# Variants of a minibinder against fatty acyl-CoA reductase

The target was fatty acyl-CoA reductase from Mesangiospermae.

Target sequence: MDFESITEFLANKTIFVTGATGFIAKILVEKILRIQPNVNKLYLLVRARDAQAAHVRLQHEVLAKELFKVVREKWGANFESFVSDKITVVAGDTSYENLGLTVDQLKEMHKDIDVVINVAATTKFDER

Starting binder sequence: PEREVRELKALMREIEELARRGAISPREASDFVNALRMIIGAMKKTKDYSDEAKARQLRFMIKYVRGIVERLRKRLAEMEAAAANN

Predicted structure:
Amino acid sequence: MDFESITEFLANKTIFVTGATGFIAKILVEKILRIQPNVNKLYLLVRARDAQAAHVRLQHEVLAKELFKVVREKWGANFESFVSDKITVVAGDTSYENLGLTVDQLKEMHKDIDVVINVAATTKFDER
Amino acid sequence: PEREVRELKALMREIEELARRGAISPREASDFVNALRMIIGAMKKTKDYSDEAKARQLRFMIKYVRGIVERLRKRLAEMEAAAANN
């Protein structure tokens, strides 16, 4: 009930992560991608006005960080396709009841999600 | 890295205690502690990082989490002071 058990648990899982630009969330995302590349999907909730703004935040605040250097080196030229395959950024805000998401987004995510990792509360403690 | 893991786990227990005292909801504390547990598990047996690199990353995490614990303690003290003044 060690590292290998966690790795097997994550295989083929669809994971929803809140506070995805926060310190702990970034580390968690990097670890998941590195130890279990066979995860089905990571939905990363990013506070933004729309999907394009959320994508920009993901690129600049998460994927471009030195934290991801090892994952980038392991995937080389395939890094962008790997990330595109595994990560879906979602523009939303945990201060809203529906996270600021459309009915269609909520329905699709609800059917797919196996694991919810809610670390948005911790971002409130350091993001300000 | 074993020392750093033990220290981080001690901070995780402090967060759970602070939740029991009302500084943060039990669900929020559980979510945060579980995220840390997953990170620790991912670090223990990986060969992608040297033991020194693992220890350094854990020390950054410890500093960060200790700051959260301090902020939660302050929040708890403020809540208890407000309750005493009502």

All structures and binding outcomes described here were predicted by computation, and none was measured in an experiment.

## Candidate 1: D48E

D48E was predicted to reduce affinity and was not kept. In the starting binder, loop residue D48 formed salt bridges with target R34 and K74. Glutamate preserved the charge but added a methylene, and the variant could not be placed reliably on the target. Side-chain length may therefore have mattered here.

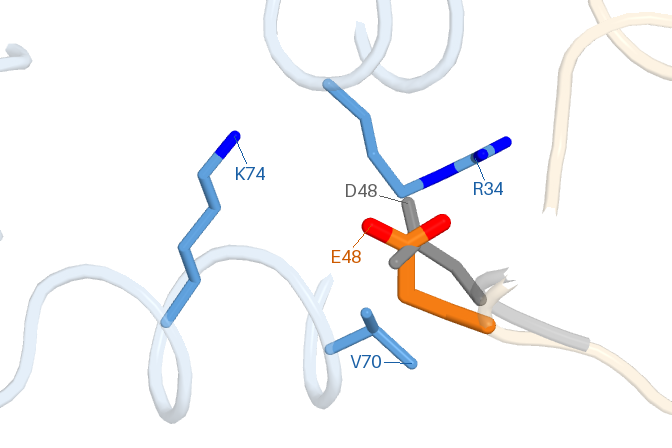
D48E beside target R34, V70 and K74, with the old side chain gray, the new one orange and target residues blue. Only one of the repeated predictions is pictured each time, with dashes for its possible hydrogen bonds; the text goes by what most predictions agree on, which may be fewer bonds.

## Candidate 2: A42L+F60E

A42L+F60E gave a large predicted gain and became the parent sequence. On binder helix 2, A42 had touched target K31 and I35, and leucine extended that reach to I6, T7, L10 and I32. Position 60, on binder helix 3, only grazed target F23 with either side chain. Better filling of a mostly hydrophobic site was a plausible explanation, although neither replacement was tested alone.

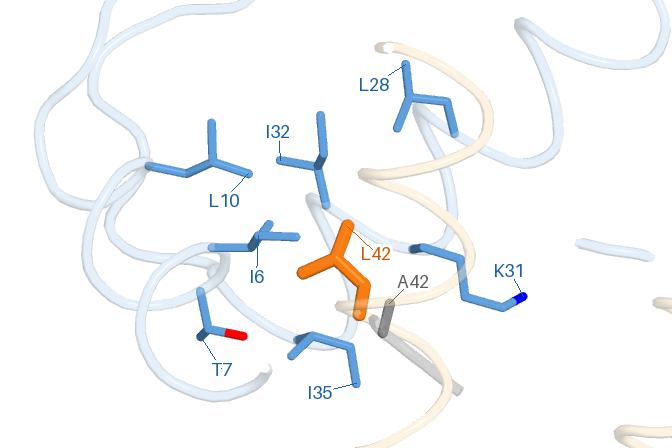
A42L among target I6, T7, L10, K31, I32 and I35.

## Candidate 3: K44F+D48G

K44F+D48G was predicted to be strongly deleterious, so the parent sequence stayed. Binder K44 had only brushed target F3, whereas D48 had paired with target R34. No dependable binding arrangement emerged. Glycine removed the carboxylate and may have loosened the loop, but its effect could not be separated from that of K44F.

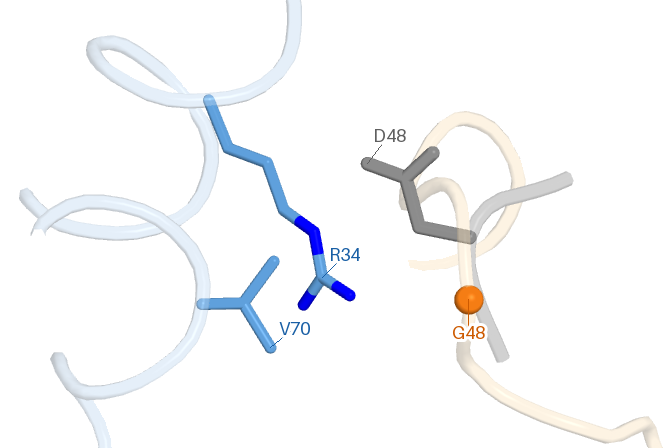
D48G overlaid on the parent's pose, near target R34 and V70.

## Candidate 4: L36Q+L42F

L36Q+L42F brought a large predicted loss and was discarded. Binder L36 had rested on target I24, and L42 had occupied the site around target L10 and I32. Glutamine put a polar amide at a nonpolar contact, while phenylalanine added bulk. With the variant's placement uncertain, neither could be singled out.

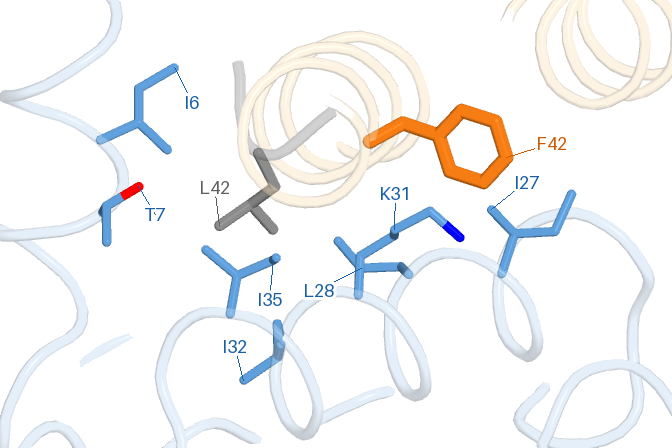
L42F superimposed on the parent's pose, among target I6, L28, K31, I32 and I35.

## Candidate 5: D48E+E60Q

D48E+E60Q was expected to reduce affinity and was not carried forward. Binder E48 retained the salt bridge to target R34, Q60 still skimmed target F23, and binder R71 gained a salt bridge to target D126. These contacts did not explain the loss, though it agreed with the result for D48E alone.

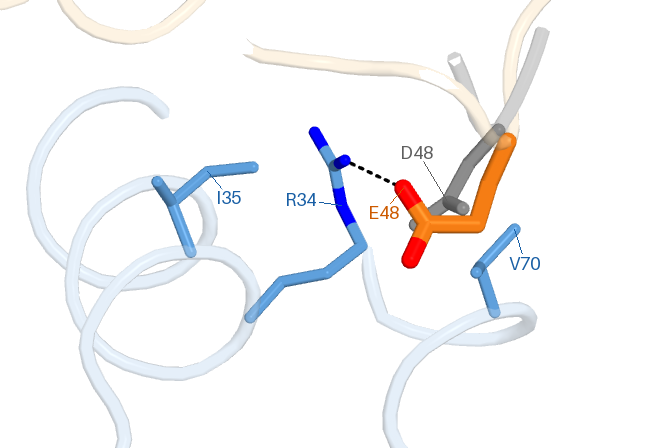
D48E with target R34, I35 and V70.

## Candidate 6: E60Y

For E60Y the predicted loss was large, and the parent sequence was retained. Tyrosine lay against target F23, which glutamate had hardly reached, and binder E28 gained a salt bridge to target K124. The added contacts left the loss unexplained. This single replacement did suggest that removing the aromatic F60 had contributed in candidate 2.

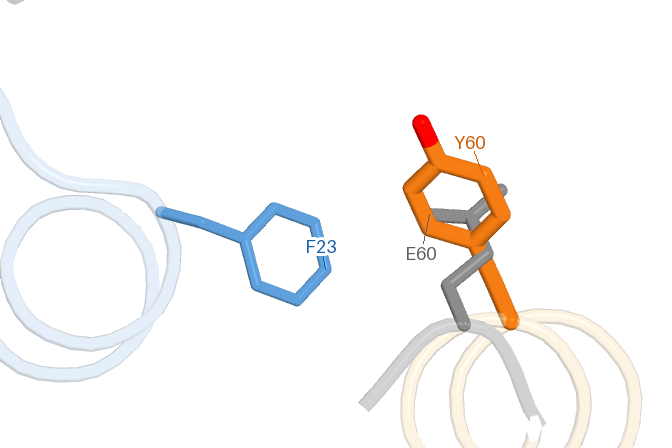
E60Y next to target F23.

## Candidate 7: K45I+Y64G

K45I+Y64G was expected to reduce affinity sharply and was rejected. Binder K45 had contacted target E4, while Y64 on helix 3 had covered target F23 and I24. The variant had no reliable bound model. Glycine removed the aromatic ring and tends to destabilize helices, a plausible cause, although losing the lysine could also have counted.

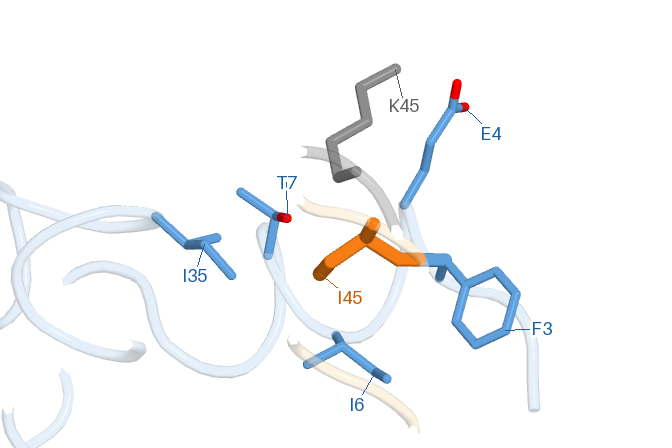
K45I near target F3, E4 and T7.

## Candidate 8: I39R+E60D

I39R+E60D was predicted to be highly deleterious and was dropped. On binder helix 2, I39 had nestled against target I27 and L28, whereas E60 had scarcely met target F23. The variant's position on the target was unresolved. Arginine probably suited those aliphatic neighbors poorly, and aspartate, a weak helix former, may have added a penalty.

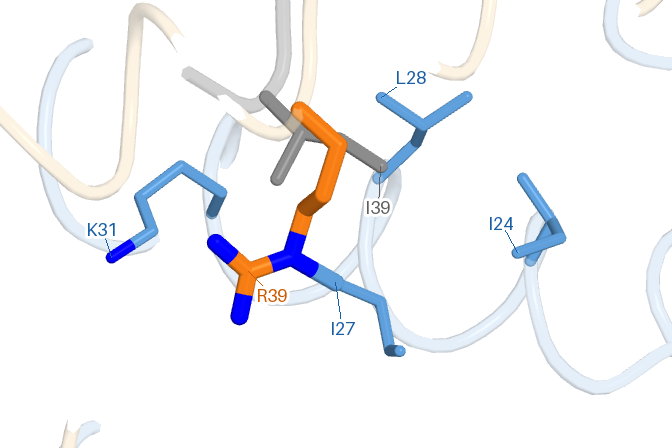
I39R among target I24, I27, L28 and K31.

## Candidate 9: I68Q

I68Q was expected to enhance affinity and entered the parent sequence. In the preceding parent, I68 on helix 3 had made no consistent target contact, but glutamine lay against F125 in a target loop. Binder Y49 also gained a hydrogen bond to target R34, and binder R71 a salt bridge to target D126. The longer, flexible side chain may have fitted better beside this loop, which has both aromatic and charged residues.

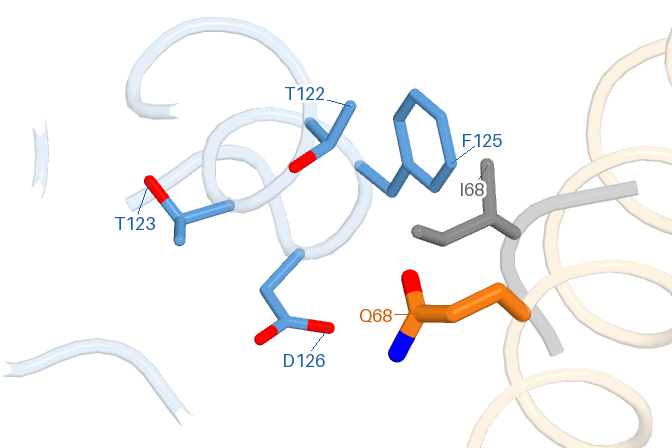
I68Q beside target T122, T123, F125 and D126.

## Candidate 10: F32Y+K45Y

F32Y+K45Y produced a predicted loss, leaving the parent sequence unchanged. Binder Y32 kept the phenylalanine's contacts with target I24 and T122 and added F125. Binder Y45 gave up the lysine's salt bridge to target E4 and only brushed T7. The lost charge pair may have outweighed the extra packing, though the new hydroxyl at position 32 could also have been costly.

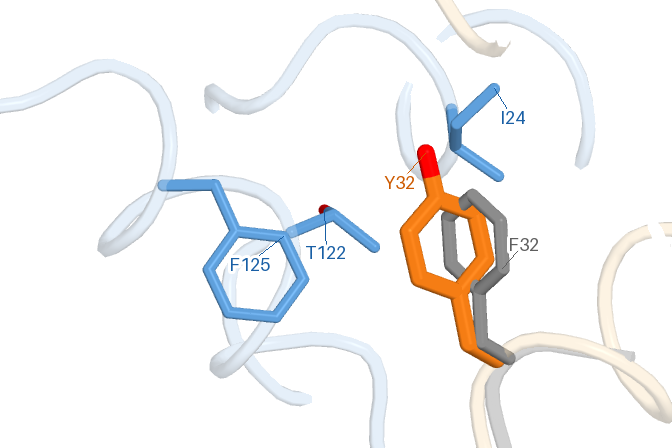
F32Y with target I24, T122 and F125.

## Candidate 11: L36Y+K44S

L36Y+K44S was expected to reduce affinity greatly and was set aside. Binder Y36 touched target I24 as leucine had, but binder F32 no longer did, suggesting that the new ring crowded its neighbor. Serine also lost the contact between binder K44 and target F3, so either replacement could have been responsible.

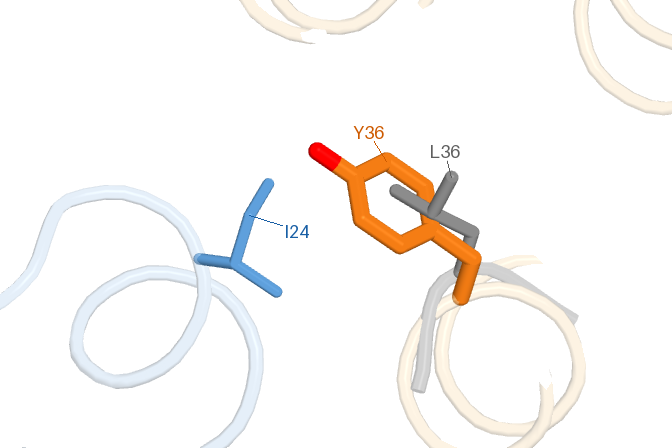
L36Y next to target I24.

## Candidate 12: I24A+T46D

I24A+T46D was predicted to be beneficial and became the parent sequence. Binder A24 still reached target F125 despite its smaller size. Binder loop residue D46 kept the threonine's contact with target I35 and added salt bridges to K31 and R34, while binder Y49 lost its hydrogen bonds to both. Charge complementarity with this basic stretch of target helix was a likely contributor, though not isolated from I24A.

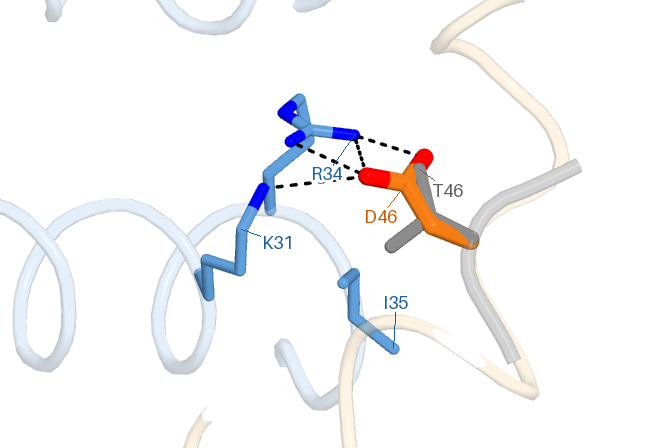
T46D beside target K31, R34 and I35.

## Candidate 13: D46Y+E60D

D46Y+E60D led to a large predicted loss and was not adopted. Tyrosine removed the charge that had paired with target K31 and R34, and no trustworthy complex was obtained. That fitted a role for an acid at binder position 46. However, E60D, at the fringe of target F23, had also been present in candidate 8 and may have shared the blame.

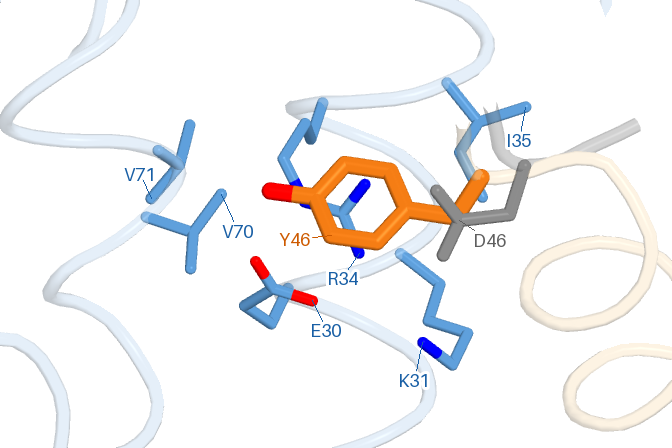
D46Y laid onto the parent's pose, near target E30, K31, R34 and I35.

## Candidate 14: F32L+I40V

F32L+I40V was predicted to be neutral, and the parent sequence stood. Binder F32 had contacted target I24, T122 and F125, of which leucine kept only T122. Shortening binder I40 removed its steady contact with target F3. These peripheral or redundant contacts, if such they were, seemed to contribute little.

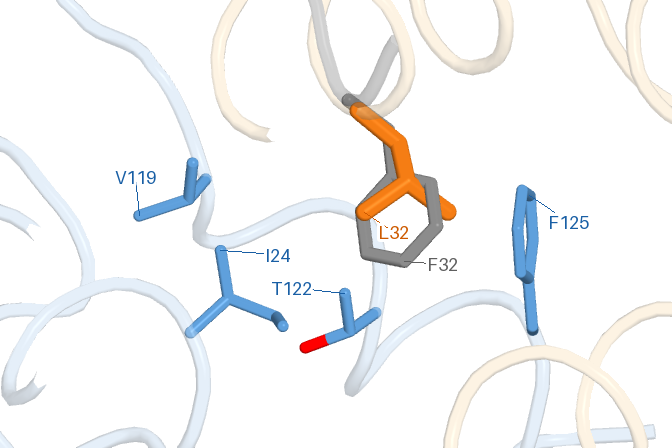
F32L among target I24, V119, T122 and F125.

## Candidate 15: E28L+L42Y

E28L+L42Y left predicted affinity essentially unchanged and was not kept. Binder L28 settled against target F125, which glutamate had only skimmed. Binder Y42 retained most of the leucine's contacts, lost target T7, added target I6 and L28, and hydrogen-bonded to target Q36. The site apparently had room for a ring, but the pair offered no net advantage.

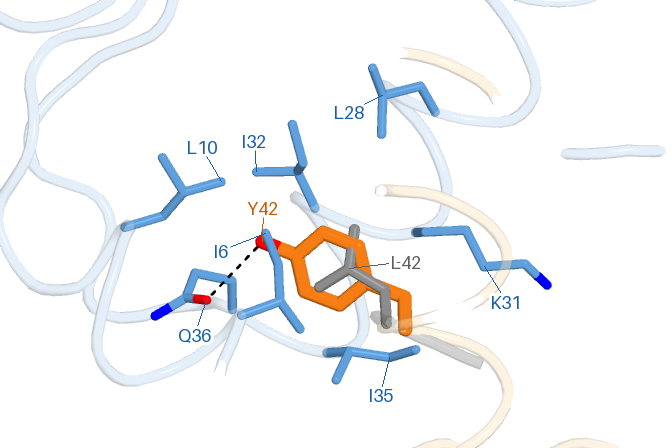
L42Y among target I6, L10, L28, K31, I32, I35 and Q36.

## Candidate 16: F32W+L72A

F32W+L72A was expected to have little effect on affinity, so the parent sequence remained. Binder W32 kept only target I24, and A72 lost the leucine's contact with target F125. Binder R71 also lost its salt bridge to target D126. New contacts may have compensated, as binder R37 met target F3 and I6 and binder K44 paired with target E4.

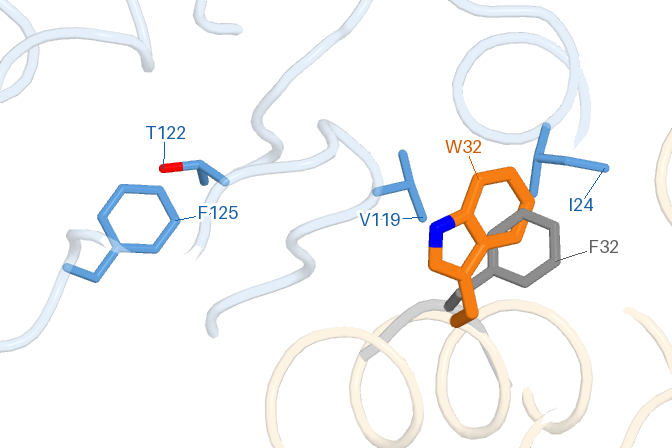
F32W with target I24, V119, T122 and F125.

## The design with I24A+A42L+T46D+F60E+I68Q

Candidate 12 was the best design overall, with a large predicted gain over the starting binder.

Final binder sequence: PEREVRELKALMREIEELARRGAASPREASDFVNALRMIIGLMKKDKDYSDEAKARQLREMIKYVRGQVERLRKRLAEMEAAAANN

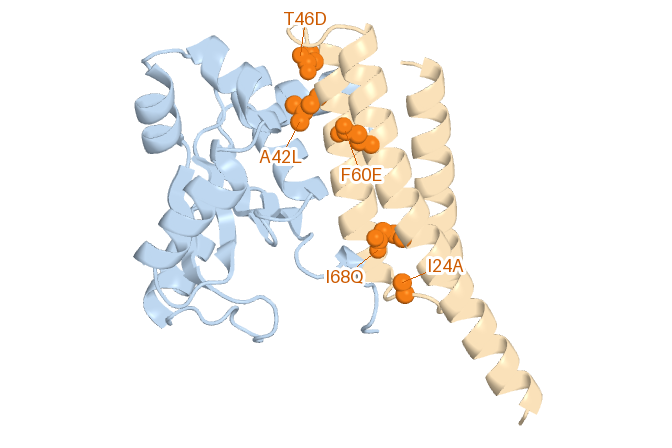
The whole final complex, with the target pale blue, the binder pale orange and side chains that differ from the start as orange spheres.

## What the predictions favored

The predictions favored a hydrophobic face on binder helix 2, with L36, M38, I39 and L42 covering target residues such as L10, I24, I27, L28 and I32. Leucine suited position 42, and tyrosine was tolerated in one pair. Position 32 accepted leucine or tryptophan, also alongside other replacements. On binder helix 3, aromatic Y64 covered target F23 and I24, glutamine was preferred to isoleucine at 68, and glutamate was strongly preferred to tyrosine at 60.

Around this core, the favored designs carried complementary charges: binder D46 against target K31 and R34, D48 against target R34 and K74, K45 against target E4, and R71 against target D126.

The clearest replacements to avoid were D48E and E60Y, each predicted to be deleterious alone. Paired replacements argued less firmly against glutamine or tyrosine at binder position 36, arginine at 39, glycine at 48 or 64, aspartate at 60, and removal of the charges at 44, 45 or 46. Additional contacts did not by themselves ensure a predicted gain.